# Recognizing a strand edge on a PEGA domain

A site built from β-strands poses several chemical problems at once. Its exposed backbone needs precisely placed hydrogen-bond partners, and in this case its side chains mixed nonpolar groups with arginines and lysines. The target was a PEGA domain-containing protein from Sorangium cellulosum, and the binder was a 70-residue minibinder. All structures and all changes in binding described here were computed, not measured.

Target sequence: MLPEDLPLATGHKVPEGHGMLEVIAGSGDTLFVDGRKVGTGSVKLPLAPKDGAYEIRAKLRDEERVRFALVKAGRLTRLRIAPPWRR

Starting binder: DDDDDDDDELLDEIHRVLVRLVEKYEDGDSDDFENGVFFDASGDAERGRRIFDRLYREAKAEVLARRRAA

In silico complex, binder last:
Amino acid sequence: MLPEDLPLATGHKVPEGHGMLEVIAGSGDTLFVDGRKVGTGSVKLPLAPKDGAYEIRAKLRDEERVRFALVKAGRLTRLRIAPPWRR
Amino acid sequence: DDDDDDDDELLDEIHRVLVRLVEKYEDGDSDDFENGVFFDASGDAERGRRIFDRLYREAKAEVLARRRAA
Repeated sequence: MLPEDLPLATGHKVPEGHGMLEVIAGSGDTLFVDGRKVGTGSVKLPLAPKDGAYEIRAKLRDEERVRFALVKAGRLTRLRIAPPWRR
Repeated sequence: DDDDDDDDELLDEIHRVLVRLVEKYEDGDSDDFENGVFFDASGDAERGRRIFDRLYREAKAEVLARRRAA
């Protein structure tokens, strides 16, 4: 299932009770949210807030970077995921 | 309908506390991210989820305790 791009921070076309998650990673990264593939490189998708956090995974070849983020209704949550070779 | 404003402020406070807790437990550079909490659980997502759940509960408890004392 491919998410569509949604407006940044303006709240336009975001379902009622949902926030927006933007993940910005490297162009070769495959991105997963709560175990579902959502795209590559960079994605924006609407998510409902939960009492907890979403698990974001960026996979490049054999390496995974895992982050957790909160989603807040009516807000944009932006996450940058560094490449695995970071010094 | 007054709960929406309180929920927004509550989540925002939790985000701030959680970012600080994650920073203390992580050697990462996650302070530059807007409106989010980012925790590096690379290598073991199940263990990372448990750690994040604990940190989230701790952050939420701290915020709620602060509000009750105020």

At the start, a short binder strand ran beside the target's V66 to F68, with the binder's F39 and A41 making backbone hydrogen bonds. Both binder helices touched target L70, and the second also covered F68 and reached D51.

## The binder strand and its flanks

When it came to E34P, G36I and A45S, predicted binding got worse. Binder E34 had only grazed target R78, G36 had made no steady contact, and A45 had rested on V66. The variant could not be placed reliably on the target, so no single change could be blamed, and the starting design stayed.

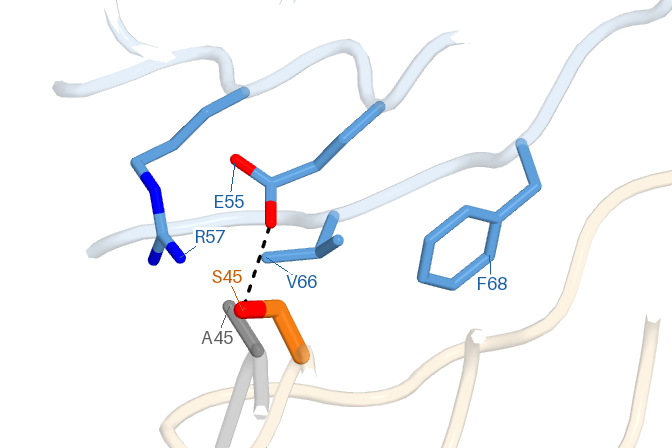
A45S is shown near target E55, R57, V66 and F68, with the old side chain gray, the new one orange and target residues blue. Here and below, any dashes link polar atoms that lie close in one sampled model; some don't hold up in repeat predictions, and the text doesn't count them.

With F33V and F38A, predicted binding came out stronger, and both were kept. Binder F38 had lain against target A69, T77 and L79, whereas alanine made only light contact. V33 brushed T77 to L79, where F33 had made no steady contact. Meanwhile, binder D32 and E34 gained backbone hydrogen bonds to target R80 and R78, and E34 formed a salt bridge with R78. Removing aromatic bulk may have let the loop settle against this second target strand.

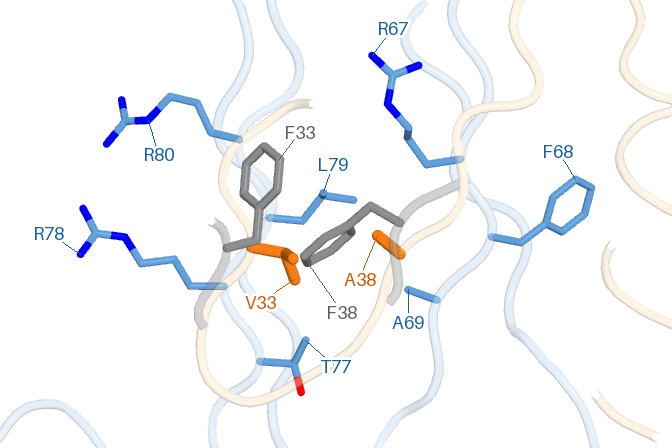
F38A and F33V are shown with target R67 to A69 and T77 to R80.

The consequence of D1S, D31P and A45P was a further predicted gain, and all three were carried forward. Binder position 1 stayed clear of the target, and P45 rested on V66 as alanine had. P31 packed against target R67, giving up the aspartate's salt bridge there and its contacts with R80 to A82. Binder D32 gained packing on R80, while L11 left K72. The prolines may have stiffened the binder in a useful shape, though neither was tested alone.

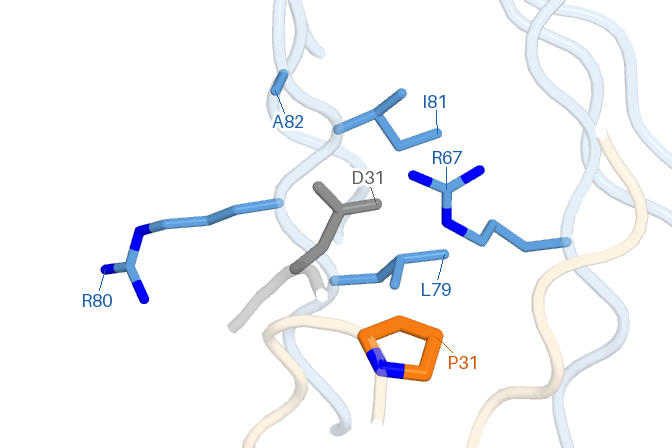
D31P is shown with target R67 and L79 to A82.

The binder bearing A38D underperformed the best design so far in the predictions and was dropped. Alanine had sat against target A69, but aspartate only skimmed R67 and F68. The loop lost its backbone bonds to R78 and R80, and binder P31 left R67. A carboxylate is costly to strip of water, and it probably suited this nonpolar spot poorly despite the arginines nearby.

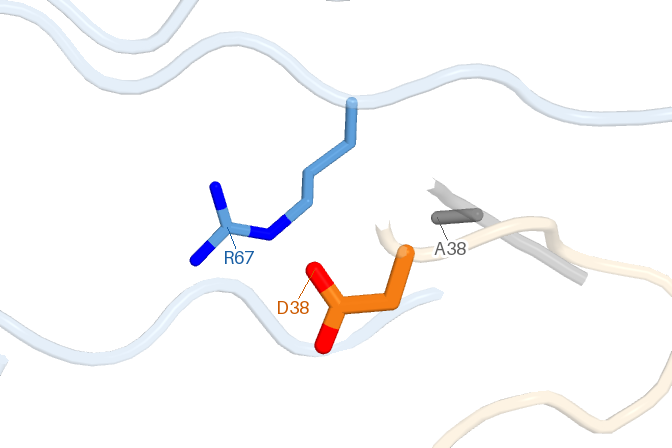
A38D is shown near target R67, with the old binder laid onto the new pose.

For G36F, predicted binding also got worse, so glycine stayed. The ring reached target F68, A69 and L70, where glycine had merely brushed T77. Binder N35 picked up target D5 but lost its hydrogen bond to T77, and P31 and D32 lost their packing on R67 and R80. The added bulk seems to have unsettled the loop.

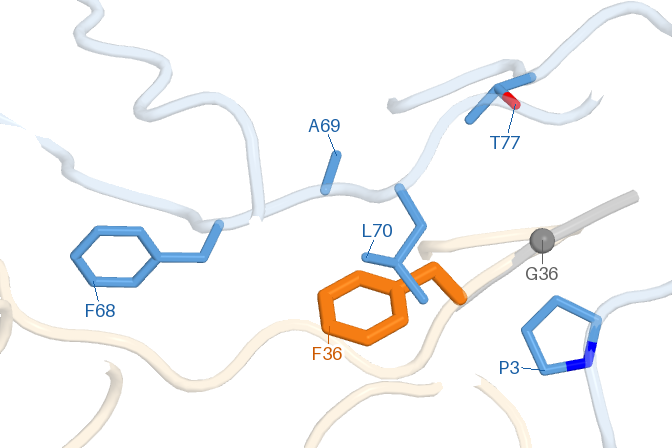
G36F is shown with target P3, F68, A69, L70 and T77.

With D12M, A41V and S42A, predicted binding came out far weaker, and the variant was discarded. Methionine could not keep binder D12's salt bridge to target K72, and alanine lacked the hydroxyl with which S42 had bonded to R67 and the V66 backbone. Valine added a branch where A41 had fitted against V66 and F68. No dependable complex emerged to separate these effects.

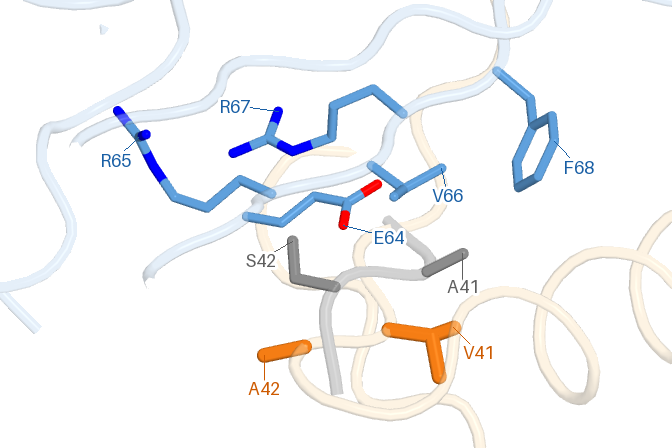
S42A and A41V are shown with target E64 to F68.

A41G on its own brought a predicted gain and was kept. Glycine retained the backbone hydrogen bond to target V66 while giving up alanine's packing on V66 and F68. Lost packing would not itself explain a gain, but glycine may have allowed a closer approach or a more comfortable backbone turn.

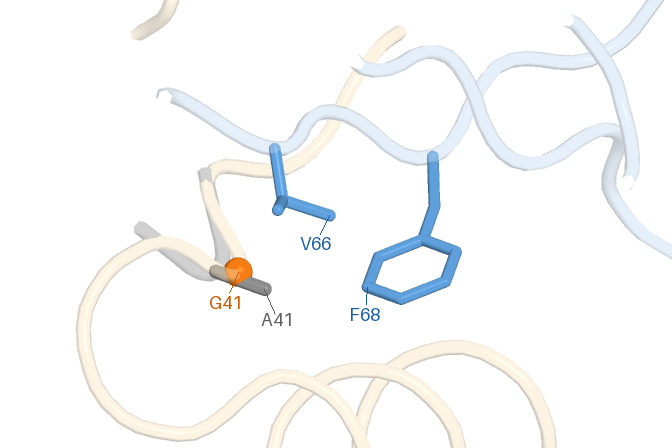
A41G is shown with target V66 and F68.

## The first helix and neighboring positions

The binder bearing D8P and S30A was predicted to perform like the best design so far, and neither change was adopted. Neither binder position held a steady contact with the target before or after, consistent with the unchanged result.

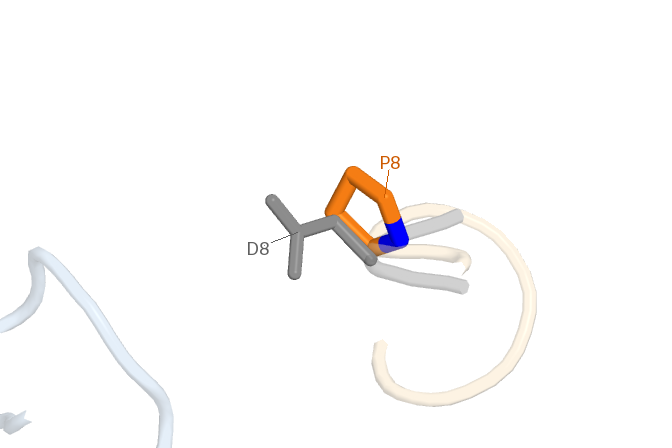
D8P is shown, with no target residue close enough to be drawn.

When it came to L11A, A38E and F39H, predicted binding got far worse, and no credible complex was found. Binder L11 had only grazed target P49, but A38 had packed on A69, and F39 had both packed on F68 and bonded to its backbone. Polar side chains at these two strand positions were the likelier cause, though this was not isolated. All three changes were dropped.

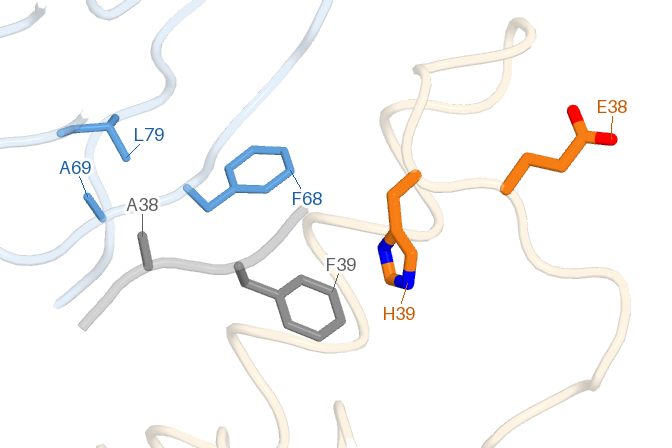
F39H and A38E are shown with target F68, A69 and L79, the variant laid onto the earlier design's pose.

With L11F, predicted binding came out about equal, so leucine stayed. The ring traded a faint touch on target P49 for packing on L70 and K72, and binder D12 gained a salt bridge with R75. The contacts did not explain why these additions brought no benefit.

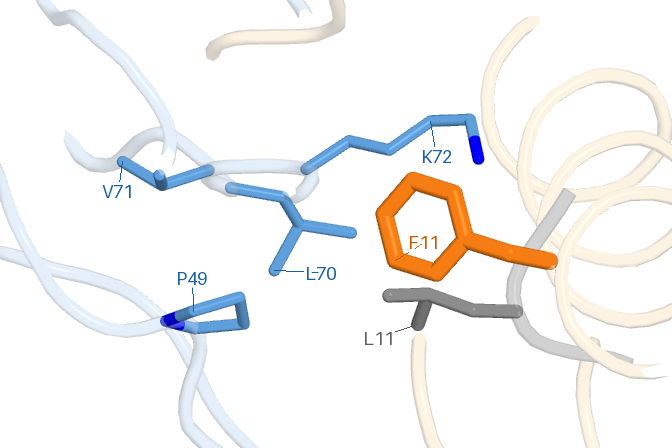
L11F is shown with target P49, L70, V71 and K72.

L21K and D32E made no appreciable difference to predicted complex formation and were not retained. Binder position 21 stayed away from the target. E32 lost the aspartate's packing on target R80 but kept the backbone hydrogen bond, which suggested that the main chain mattered more here.

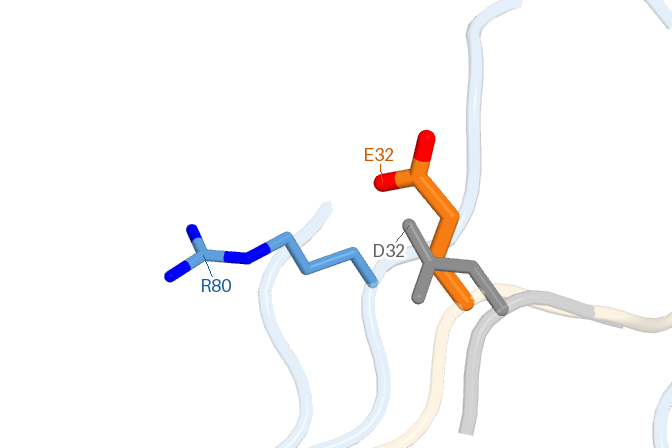
D32E is shown with target R80.

The binder bearing D8P and H15V outperformed the best design so far in the predictions and replaced it. P8 again made no steady contact, V15 packed on target K72 as histidine had, and binder D40 lost its packing on R67. A compact nonpolar group may suit the lysine's hydrocarbon stem better. The earlier neutral variant containing D8P pointed toward H15V as the cause, without establishing it.

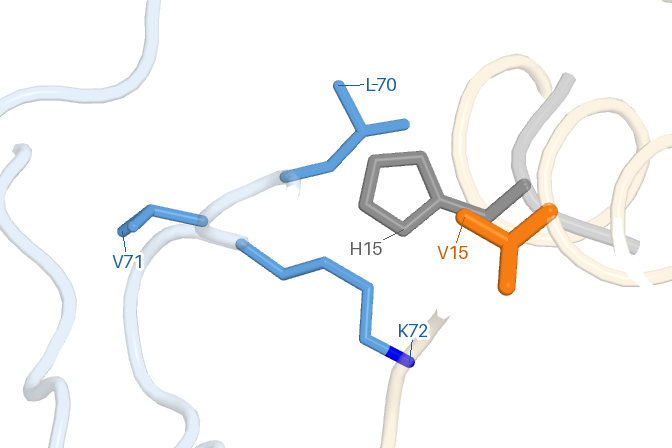
H15V is shown with target L70, V71 and K72.

For D5L, predicted binding got better, and the change was kept. The binder's aspartate had found no steady partner, whereas leucine packed on target K50 and D51. Binder L11 settled on P49, N35 bonded to K72 and Y56 packed on G52, although V37 lost a backbone bond to L70. Leucine plausibly supplied a nonpolar cover for this target loop while removing a negative charge near D51.

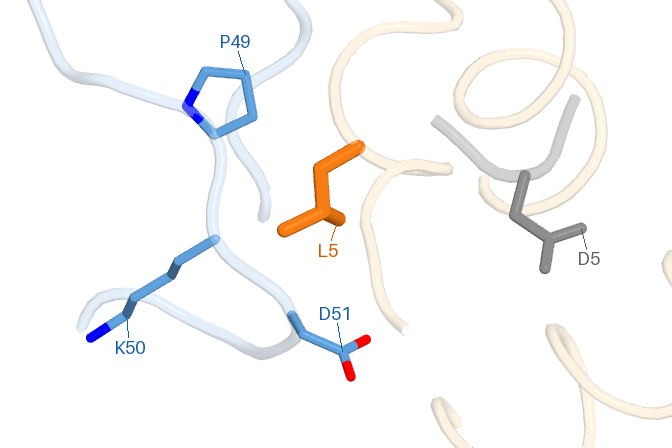
D5L is shown with target P49, K50 and D51, the old binder laid onto the new pose.

## The strand pairing and the rim of the site

With G41E, predicted binding came out far weaker, so glycine remained. Glutamate hardly reached target V66, and both it and binder S42 lost their backbone hydrogen bonds to that residue. Together with glycine's advantage over alanine, this suggested that the pairing left little room for a side chain.

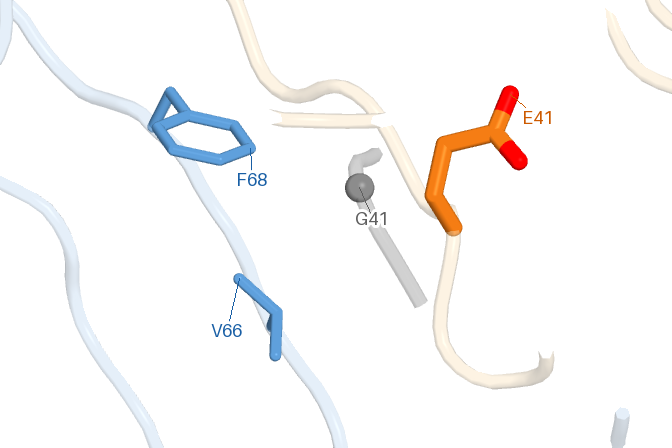
G41E is shown with target V66 and F68.

The consequence of A38V and K60H was a large predicted loss, and both were rejected. Valine added branching where binder A38 had met target A69, while the shorter, mostly neutral histidine was a poor substitute in K60's salt bridge with D51. Either could have been responsible, and the variant had no reliable bound arrangement to inspect.

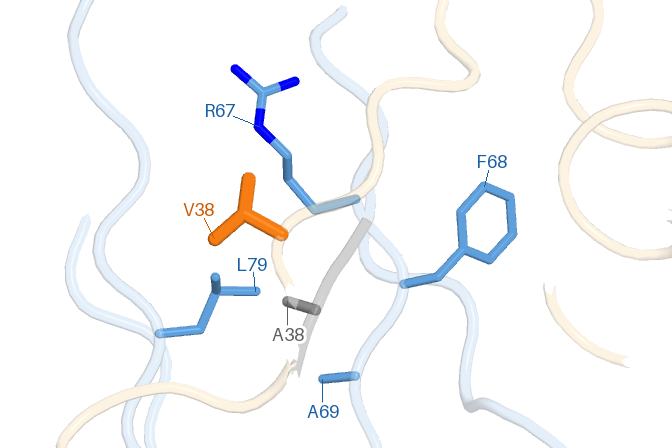
A38V is shown with target R67, F68, A69 and L79.

The binder bearing D6S and D32E was predicted to perform like the best design so far, which therefore stood. S6 brushed target A73, where aspartate had made no steady contact, and E32 again kept the backbone bond to R80 without the packing. Binder N35 gained a backbone bond to K72, while F39 lost its packing on F68, shifts that may have offset each other.

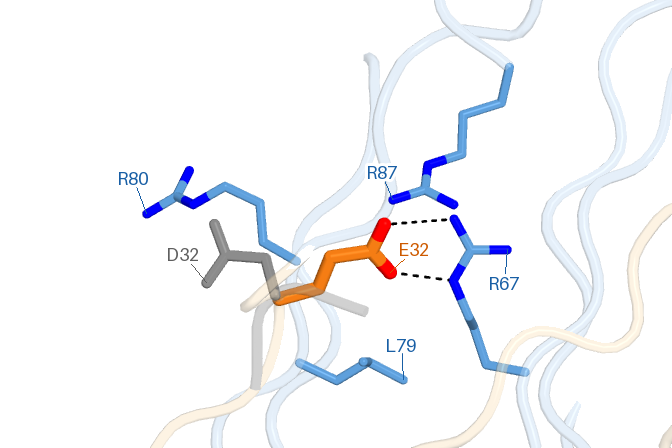
D32E is shown with target R67, L79, R80 and R87.

## The assembled interface

The best design overall carried D1S, D5L, D8P, H15V, D31P, F33V, F38A, A41G and A45P. It was predicted to bind far better than the starting design, with a confidently modelled interface.

Final binder: SDDDLDDPELLDEIVRVLVRLVEKYEDGDSPDVENGVAFDGSGDPERGRRIFDRLYREAKAEVLARRRAA

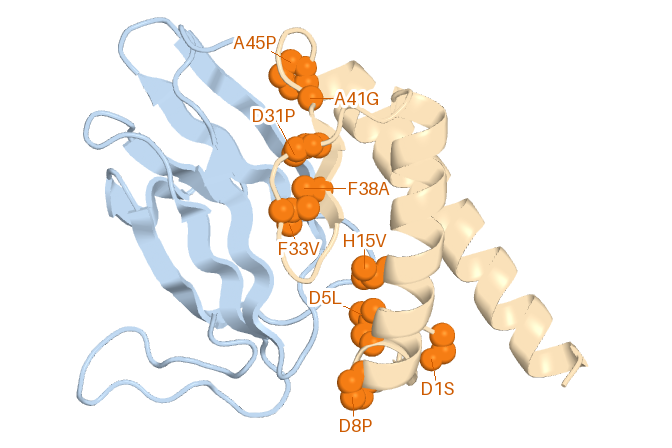
The whole final complex is shown with the target pale blue, the binder pale orange and side chains that differ from the start as orange spheres.

The predictions favored a binder that paired its backbone with two target strands: binder F39, G41 and S42 with F68 and V66, and binder D32 and E34 with R80 and R78. Small residues appeared to make room for this, with glycine at binder positions 36 and 41 and alanine at 38.

Around that pairing, the favored design covered target F68 and L70 with nonpolar and aromatic groups from binder L18, V37, F39, F52 and Y56. Binder L5, L11 and V15 lay against the target's P49 to D51 loop and K72. Charges met their opposites, with binder D12 at K72 and R75, E34 at R78, D40 at R67, R49 at E55 and K60 at D51, although none of these pairs was tested alone.

The predictions argued against bulk at binder position 36, an acidic side chain at 38 and anything larger than glycine at 41. Extra side-chain contact was not worth having when it cost the backbone hydrogen bonds.